# Nanobody substitutions against a BrnT family toxin

The starting design is a 115-residue nanobody with no well-defined position on its target, a bacterial BrnT family toxin. All structures and changes in binding here come from computation, not experiment.

Target: MVKFKTYEWDSENTSHILRHEVIPNEVEEACYNNPVLLKTREGRYLALGRSDAGRYLSVVLIPKGKGAVRVITARDMDYKERNLFERKKK

Starting nanobody: QVQLQESGGGLVQAGGSLRLSCAVSGITFSILTMYWYRQAPGKQRELVAIIDTSSNAYYADSAKGRFTISRDNTKNTVYLQMDNLKPEDTAVYYCNAFRDNVRYWGQGTQVTVSS

The predicted pose of the binder on its target:
């Protein structure tokens, strides 16, 4: 399983996800708790995962090398993402 | 060995103030986003405040306007200034960081606000 080790947080990406009522701890939890990880365009990943409290999160991130990632955005999963997540967890 | 050690809790009357501290050792403090959480008896642990590596602060609705999080990277310490305290602020307060897939929690400091 791919596990990200270091998350780059600054005021820009932190404030961005807070507008979706998502905090950085929840993002890191969702990416740690056996996410469904999909490679997307431009070297980005979509991580579909659950926080420790069970919240379903959709996280867009870009690898920075050596296990480091930058979070681009995070929000609650939409209906299609939730269905995909449940199918892949079988 | 990483340690997070909270202090500054105690008993205070409603309307009063307390300043909590969390000293961090065994890890590079300046690169950590630091959190304060609290947990009242019979309730789930809840976020109070966040301070990022550039010292920008973010607050839960319950803390906005009354609490101030700050950090001093020369002392490896994060602070929570709590003003205009209310009985519903009674809880154990925890500092927290998450780094390299490891969650670090302090043992907590009790804050009790009497009416």
């Amino acid at each position: 399983m791919v596990k990200f080790k270091t998350y780059e947080w600054d005021s820009e990406n932190t404030s961005h996800i807070l507008r979706h009522e998502v905090i950085p701890n929840e993002v890191e939890e969702a990416c740690y708790n056996n996410p469904v990880l999909l490679k997307t365009r431009e070297g980005r990943y979509l991580a579909l995962g659950r926080s420790d409290a069970g919240r379903y999160l959709s996280v867009v991130l870009i690898p920075k090398g050596k296990g480091a990632v930058r979070v681009i955005t995070a929000r609650d999963m939409d209906y299609k993402e939730r269905n995909l997540f449940e199918r892949k967890k079988k | 060995q990483v340690q997070l050690q909270e202090s500054g809790g105690g008993l205070v009357q409603a309307g009063g103030s307390l300043r909590l501290s969390c000293a961090v050792s065994g890890i590079t403090f300046s690169i950590l986003t630091m959190y304060w959480y609290r947990q009242a008896p019979g309730k789930q642990r809840e976020l109070v405040a966040i301070i990022d590596t550039s010292s920008n602060a973010y607050y839960a609705d319950s803390a906005k306007g009354r609490f101030t999080i700050s950090r001093d990277n020369t002392k490896n310490t994060v602070y929570l200034q709590m003003d205009n305290l209310k009985p519903e602020d009674t809880a154990v307060y925890y500092c927290n960081a998450f780094r390299d897939n490891v969650r670090y929690w302090g043992q907590g400091t009790q804050v009790t606000v009497s009416s």

Residues are numbered sequentially along each chain, not by an antibody scheme. Substitutions are always in the binder, and each variant is compared with the parent sequence, the best design so far.

## T33F, F98L and D100R

T33 in CDR1 and F98 and D100 in CDR3 have no reliable contacts yet. Are T33F, F98L and D100R together likely to hurt the interaction?

Yes, the prediction is that they do. The binder remains unsettled, so contacts cannot explain why.

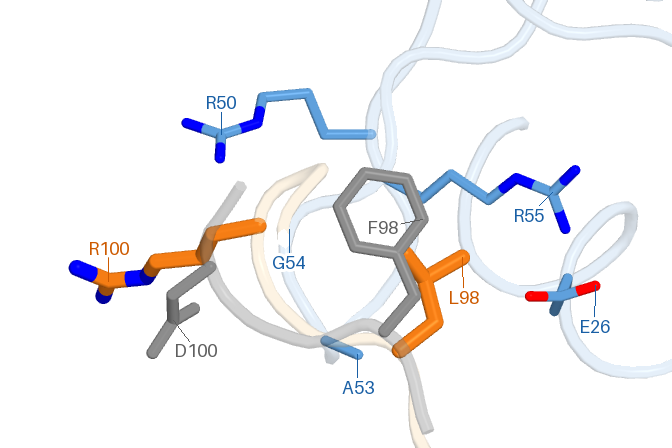
F98L and D100R near target E26, R50 and R55, with the old binder laid onto the new pose; old side chains are gray, new ones orange and target residues blue. These views use one predicted model apiece and draw its polar contacts as dashes; only those that persist from model to model count as bonds in the text.

## D100P

Does D100P alone, replacing that same aspartate, hurt or help?

It is predicted to hurt. Proline restricts the backbone, but with neither design reliably placed, the cause is unclear.

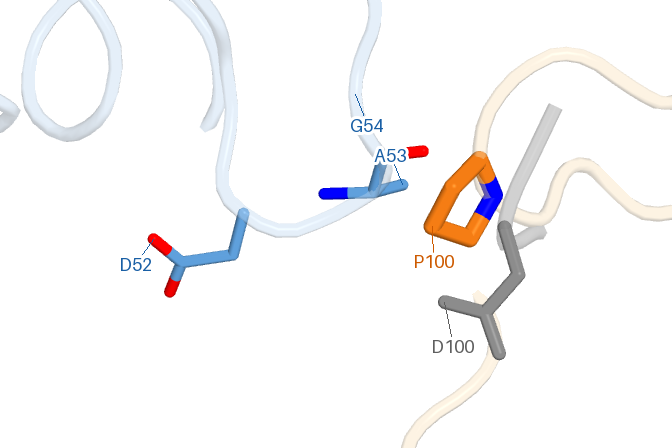
D100P near target D52, A53 and G54, with the old binder laid onto the new pose.

## T33F and R103H

Like T33, R103 in CDR3 has no established partner. Is T33F with R103H enhancing, neutral or detrimental?

Enhancing, by prediction, and this becomes the parent sequence. A defined interface appears: F33 lies against target W9 and P24, while H103 rests on target N25 and hydrogen-bonds to E29. Ring packing and a polar anchor may both contribute.

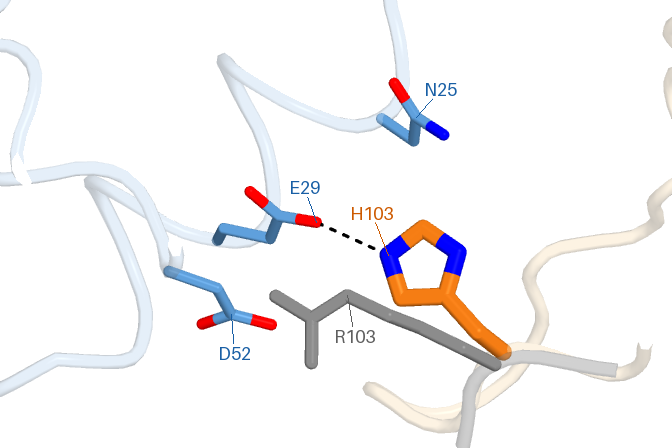
R103H near target N25, E29 and D52, with the old binder laid onto the new pose.

## Y58V and H103Q

Y58 in CDR2 covers the target's helical S11, T14 and L18, and H103 bonds to target E29. Is Y58V with H103Q better, worse or a tie?

Worse, as modelled, and the placement becomes uncertain. Both rings are gone, and either loss could be responsible.

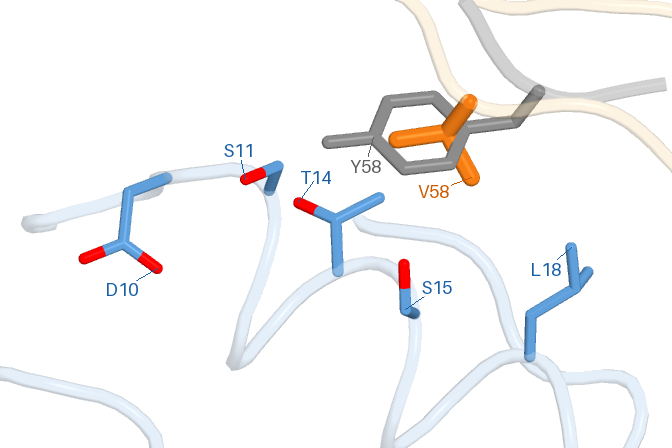
Y58V near target S11, T14 and L18.

## D52E

The binder's D52, in CDR2, only grazes target S11. Is binding weaker or stronger with D52E?

Weaker, in the prediction, with no dependable pose. The extra methylene may be awkward in this parent sequence, though so faint a contact explains little.

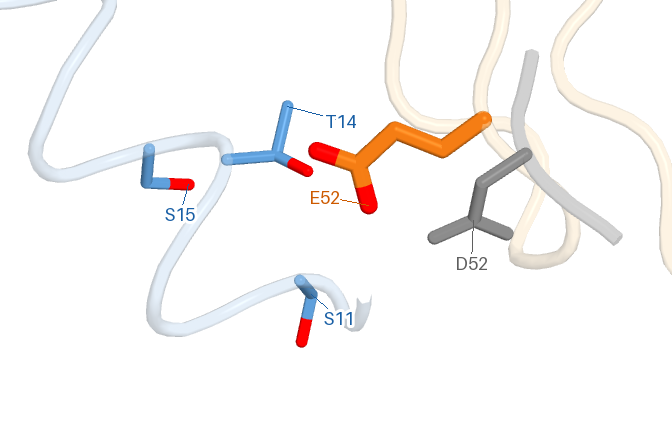
D52E near target S11, T14 and S15.

## Y58S

Is Y58S alone likely to hurt, given that the tyrosine lies across target S11, T14 and L18?

Yes, binding is expected to suffer, and the pose is again uncertain. Serine keeps a hydroxyl but is probably too small to cover this helix.

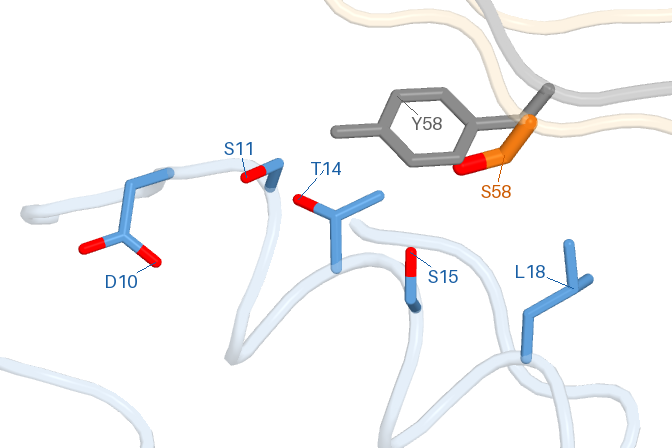
Y58S near target S11, T14 and L18.

## Y58L and F98I

Y58 still covers that helix, while F98 rests on the target's helical N25, E28 and E29. Does Y58L with F98I hurt or help?

It hurts badly, by prediction, leaving no clear interface. Both replacements are hydrophobic, so shape probably matters at one or both sites.

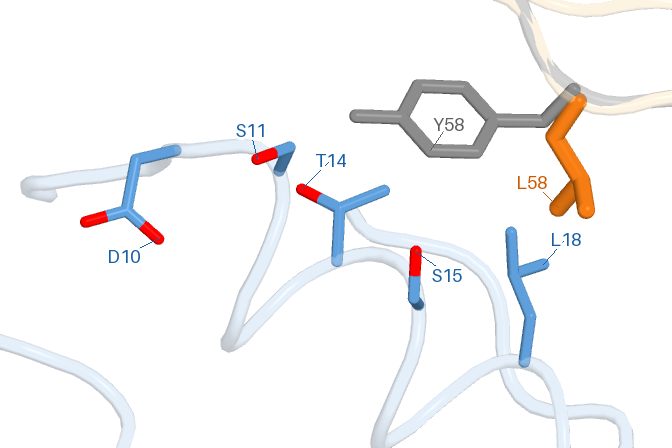
Y58L near target S11, T14 and L18, with the variant laid onto the earlier pose.

## F98L

Now only the ring against target N25, E28 and E29 changes. How would you classify F98L?

As enhancing, in the model, and it is carried forward. L98 keeps target N25 and E28 but lets go of E29. New hydrogen bonds run from binder Y35 to the target's N25 backbone, from Y37 to N25, and from N101 to the target's F4 backbone. The smaller side chain may let these neighbours settle closer.

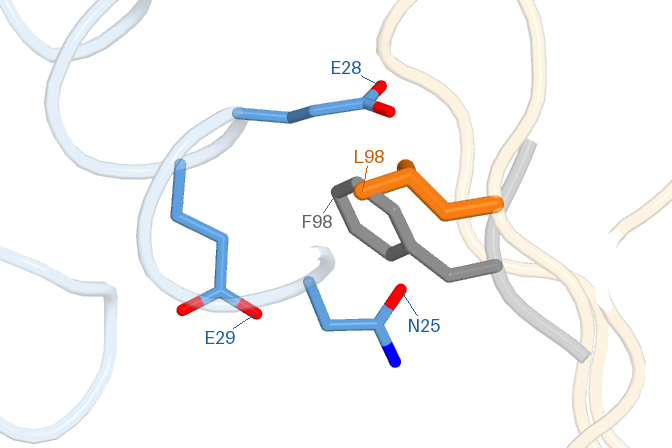
F98L near target N25, E28 and E29.

## L32P

L32 in CDR1 makes no lasting contact. Is L32P better, worse or a tie?

It is computed to be better and joins the parent sequence. P32 brushes target W9, and neighbouring F33 now also reaches target T14. Proline may hold the loop in a shape that presents F33 well.

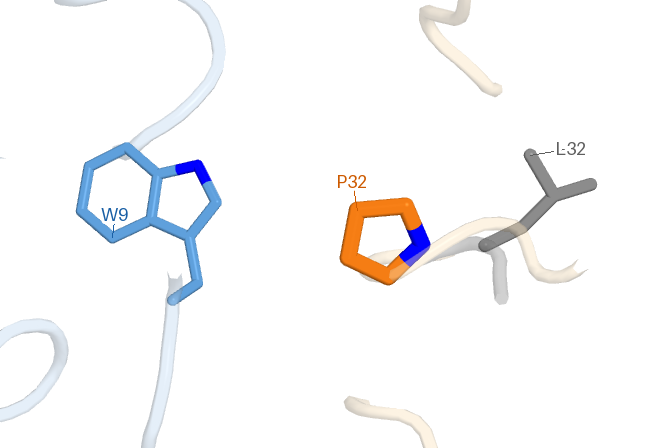
L32P near target W9.

## D100R

D100 lightly touches K5 in a target loop. Is binding weaker or stronger with D100R?

Stronger, by prediction, so it stays. R100 only skims target K5 and T6, and placing a positive charge near lysine does not explain the gain. All the first variant's substitutions are now in the parent sequence, which suggests that context matters.

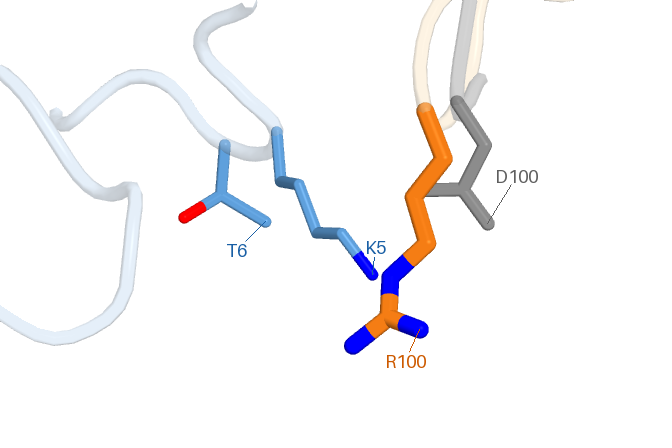
D100R near target K5 and T6.

## I31P, D52E and Y58H

The binder's I31, in CDR1, and D52 currently lack steady contacts, while Y58 lies on target T14 and L18. Are I31P, D52E and Y58H likely to hurt?

No, together they are predicted to help, and all are kept. P31 makes no steady contact, E52 reaches target T14, H58 retains L18, and binder N56 gains a hydrogen bond to target S11. A smaller ring may leave room for the glutamate that fared worse beside tyrosine, but no single substitution can be credited.

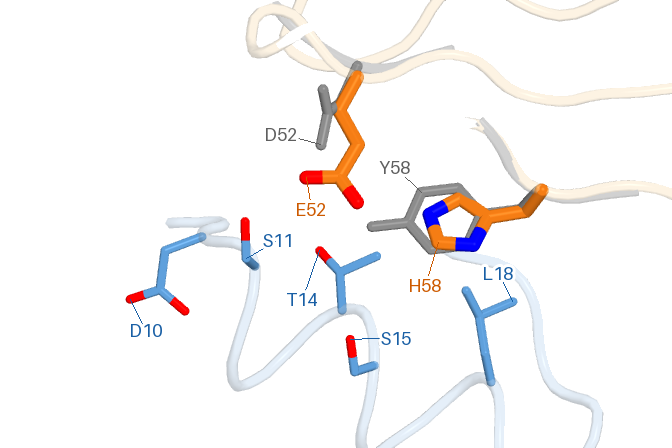
Y58H and D52E near target S11, T14 and L18.

## P32G and L98I

P32 now sits against target W9, and L98 against N25 and E28. Does P32G with L98I hurt or help?

The predicted harm is large, and the pose dissolves. Glycine may loosen CDR1, and isoleucine, branching nearer the backbone, may fit poorly. Both variants with I98 fare far worse, but neither isolates it.

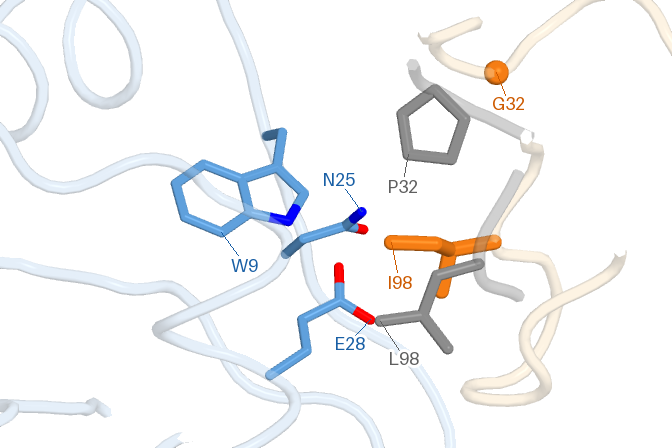
L98I and P32G near target W9, N25 and E28, with the variant laid onto the earlier pose.

## F33W, Y35S and N101L

F33 contacts target W9, T14 and P24, and Y35 in CDR1 hydrogen-bonds to N25. N101 in CDR3 bonds to the target's F4 backbone and leans on its Y32. Are F33W, Y35S and N101L together enhancing, neutral or detrimental?

Strongly detrimental, as computed, with no reliable placement. Tryptophan may crowd its site, serine may fall short, and leucine's side chain cannot hydrogen-bond. Their shares cannot be separated.

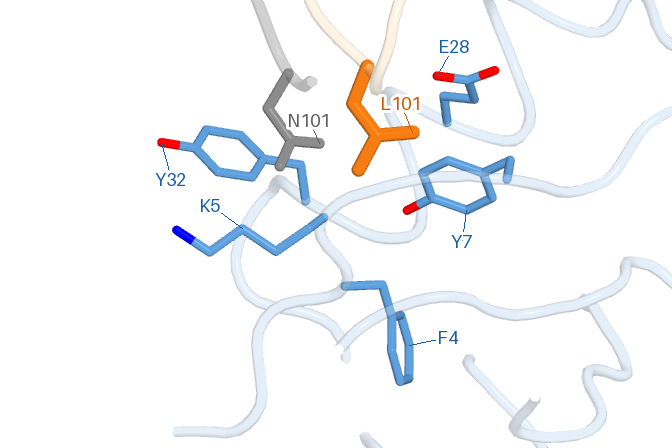
N101L near target F4 and Y32, with the variant laid onto the earlier pose.

## N96L

N96 in CDR3 hydrogen-bonds to target N25. Is N96L better, worse or a tie?

Far worse, in the prediction, and the binder loses its defined position. Leucine is similar in size but lacks the amide, so polar pairing here is probably important.

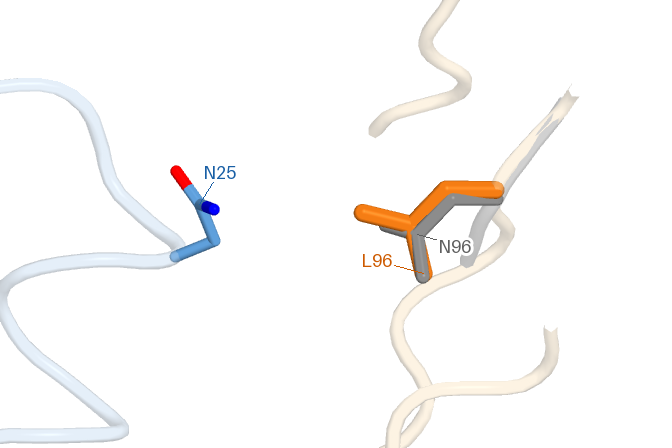
N96L near target N25.

## N56L, L98K and N101V

N56 in CDR2 bonds to target S11, L98 meets N25 and E28, and N101 engages the F4 backbone and Y32. Is binding weaker or stronger with N56L, L98K and N101V?

It is predicted to be much weaker, without a settled pose. Lysine might seem to suit target E28, but any benefit could be outweighed by losing leucine's packing and the asparagines' hydrogen bonds.

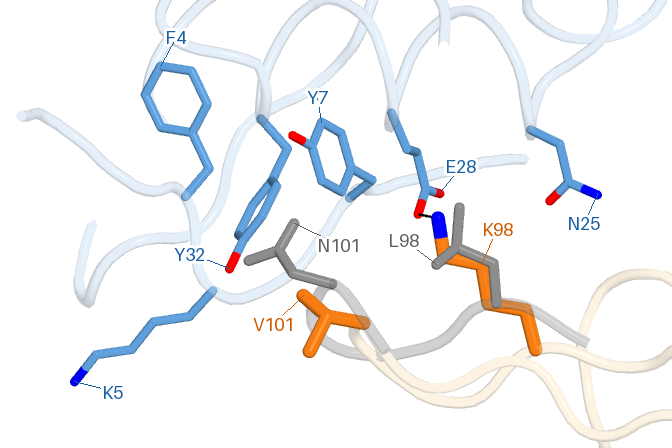
L98K and N101V near target F4, N25, E28 and Y32, with the variant laid onto the earlier pose.

## T53S

T53 in CDR2 has no persistent target contact. Is T53S likely to hurt?

No, predicted binding stays about the same, and the parent sequence is retained. S53 makes no steady contact either, so the missing methyl probably matters little.

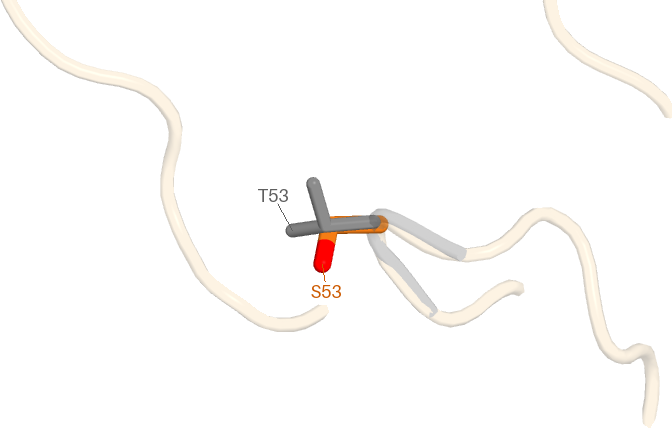
T53S, with no target residue close enough to draw.

## What this target wants from a binder

The best design carries I31P, L32P, T33F, D52E, Y58H, F98L, D100R and R103H. It is predicted to bind far better than the start, through a confidently modelled interface.

Final nanobody: QVQLQESGGGLVQAGGSLRLSCAVSGITFSPPFMYWYRQAPGKQRELVAIIETSSNAHYADSAKGRFTISRDNTKNTVYLQMDNLKPEDTAVYYCNALRRNVHYWGQGTQVTVSS

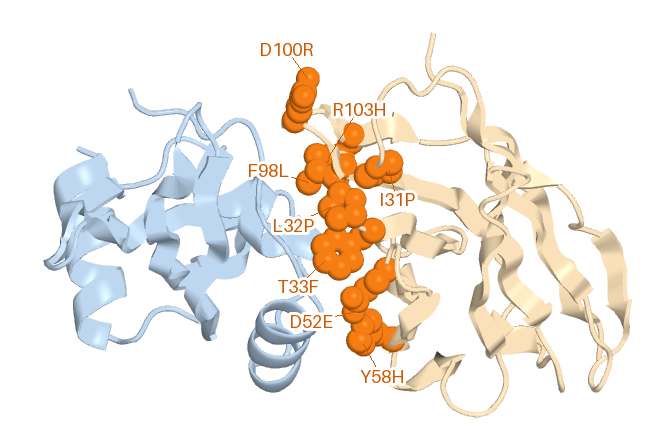
The final complex, with the target pale blue, the binder pale orange and side chains that differ from the start as orange spheres.

The predictions favor polar partners around target N25: binder Y35, Y37 and especially N96, with leucine at 98 packing alongside. Further hydrogen bonds join binder N56 to target S11, N101 to the F4 backbone, and H103 to E29.

For packing, they favor binder P32 and F33 against target W9, with F33 also covering T14 and P24. Framework L47 and CDR2 I50 meet target I23. A ring at binder 58 suits target L18, and E52 on target T14 is favored only in the variant that also brings H58 and P31. Arginine is preferred to aspartate at binder 100 in the later design, for unclear reasons.

They argue against replacing the bonding asparagines with hydrophobic residues or removing the ring at 58. Isoleucine or lysine at 98, glycine at 32, tryptophan at 33 and serine at 35 are suspect too, though each appears only alongside other substitutions.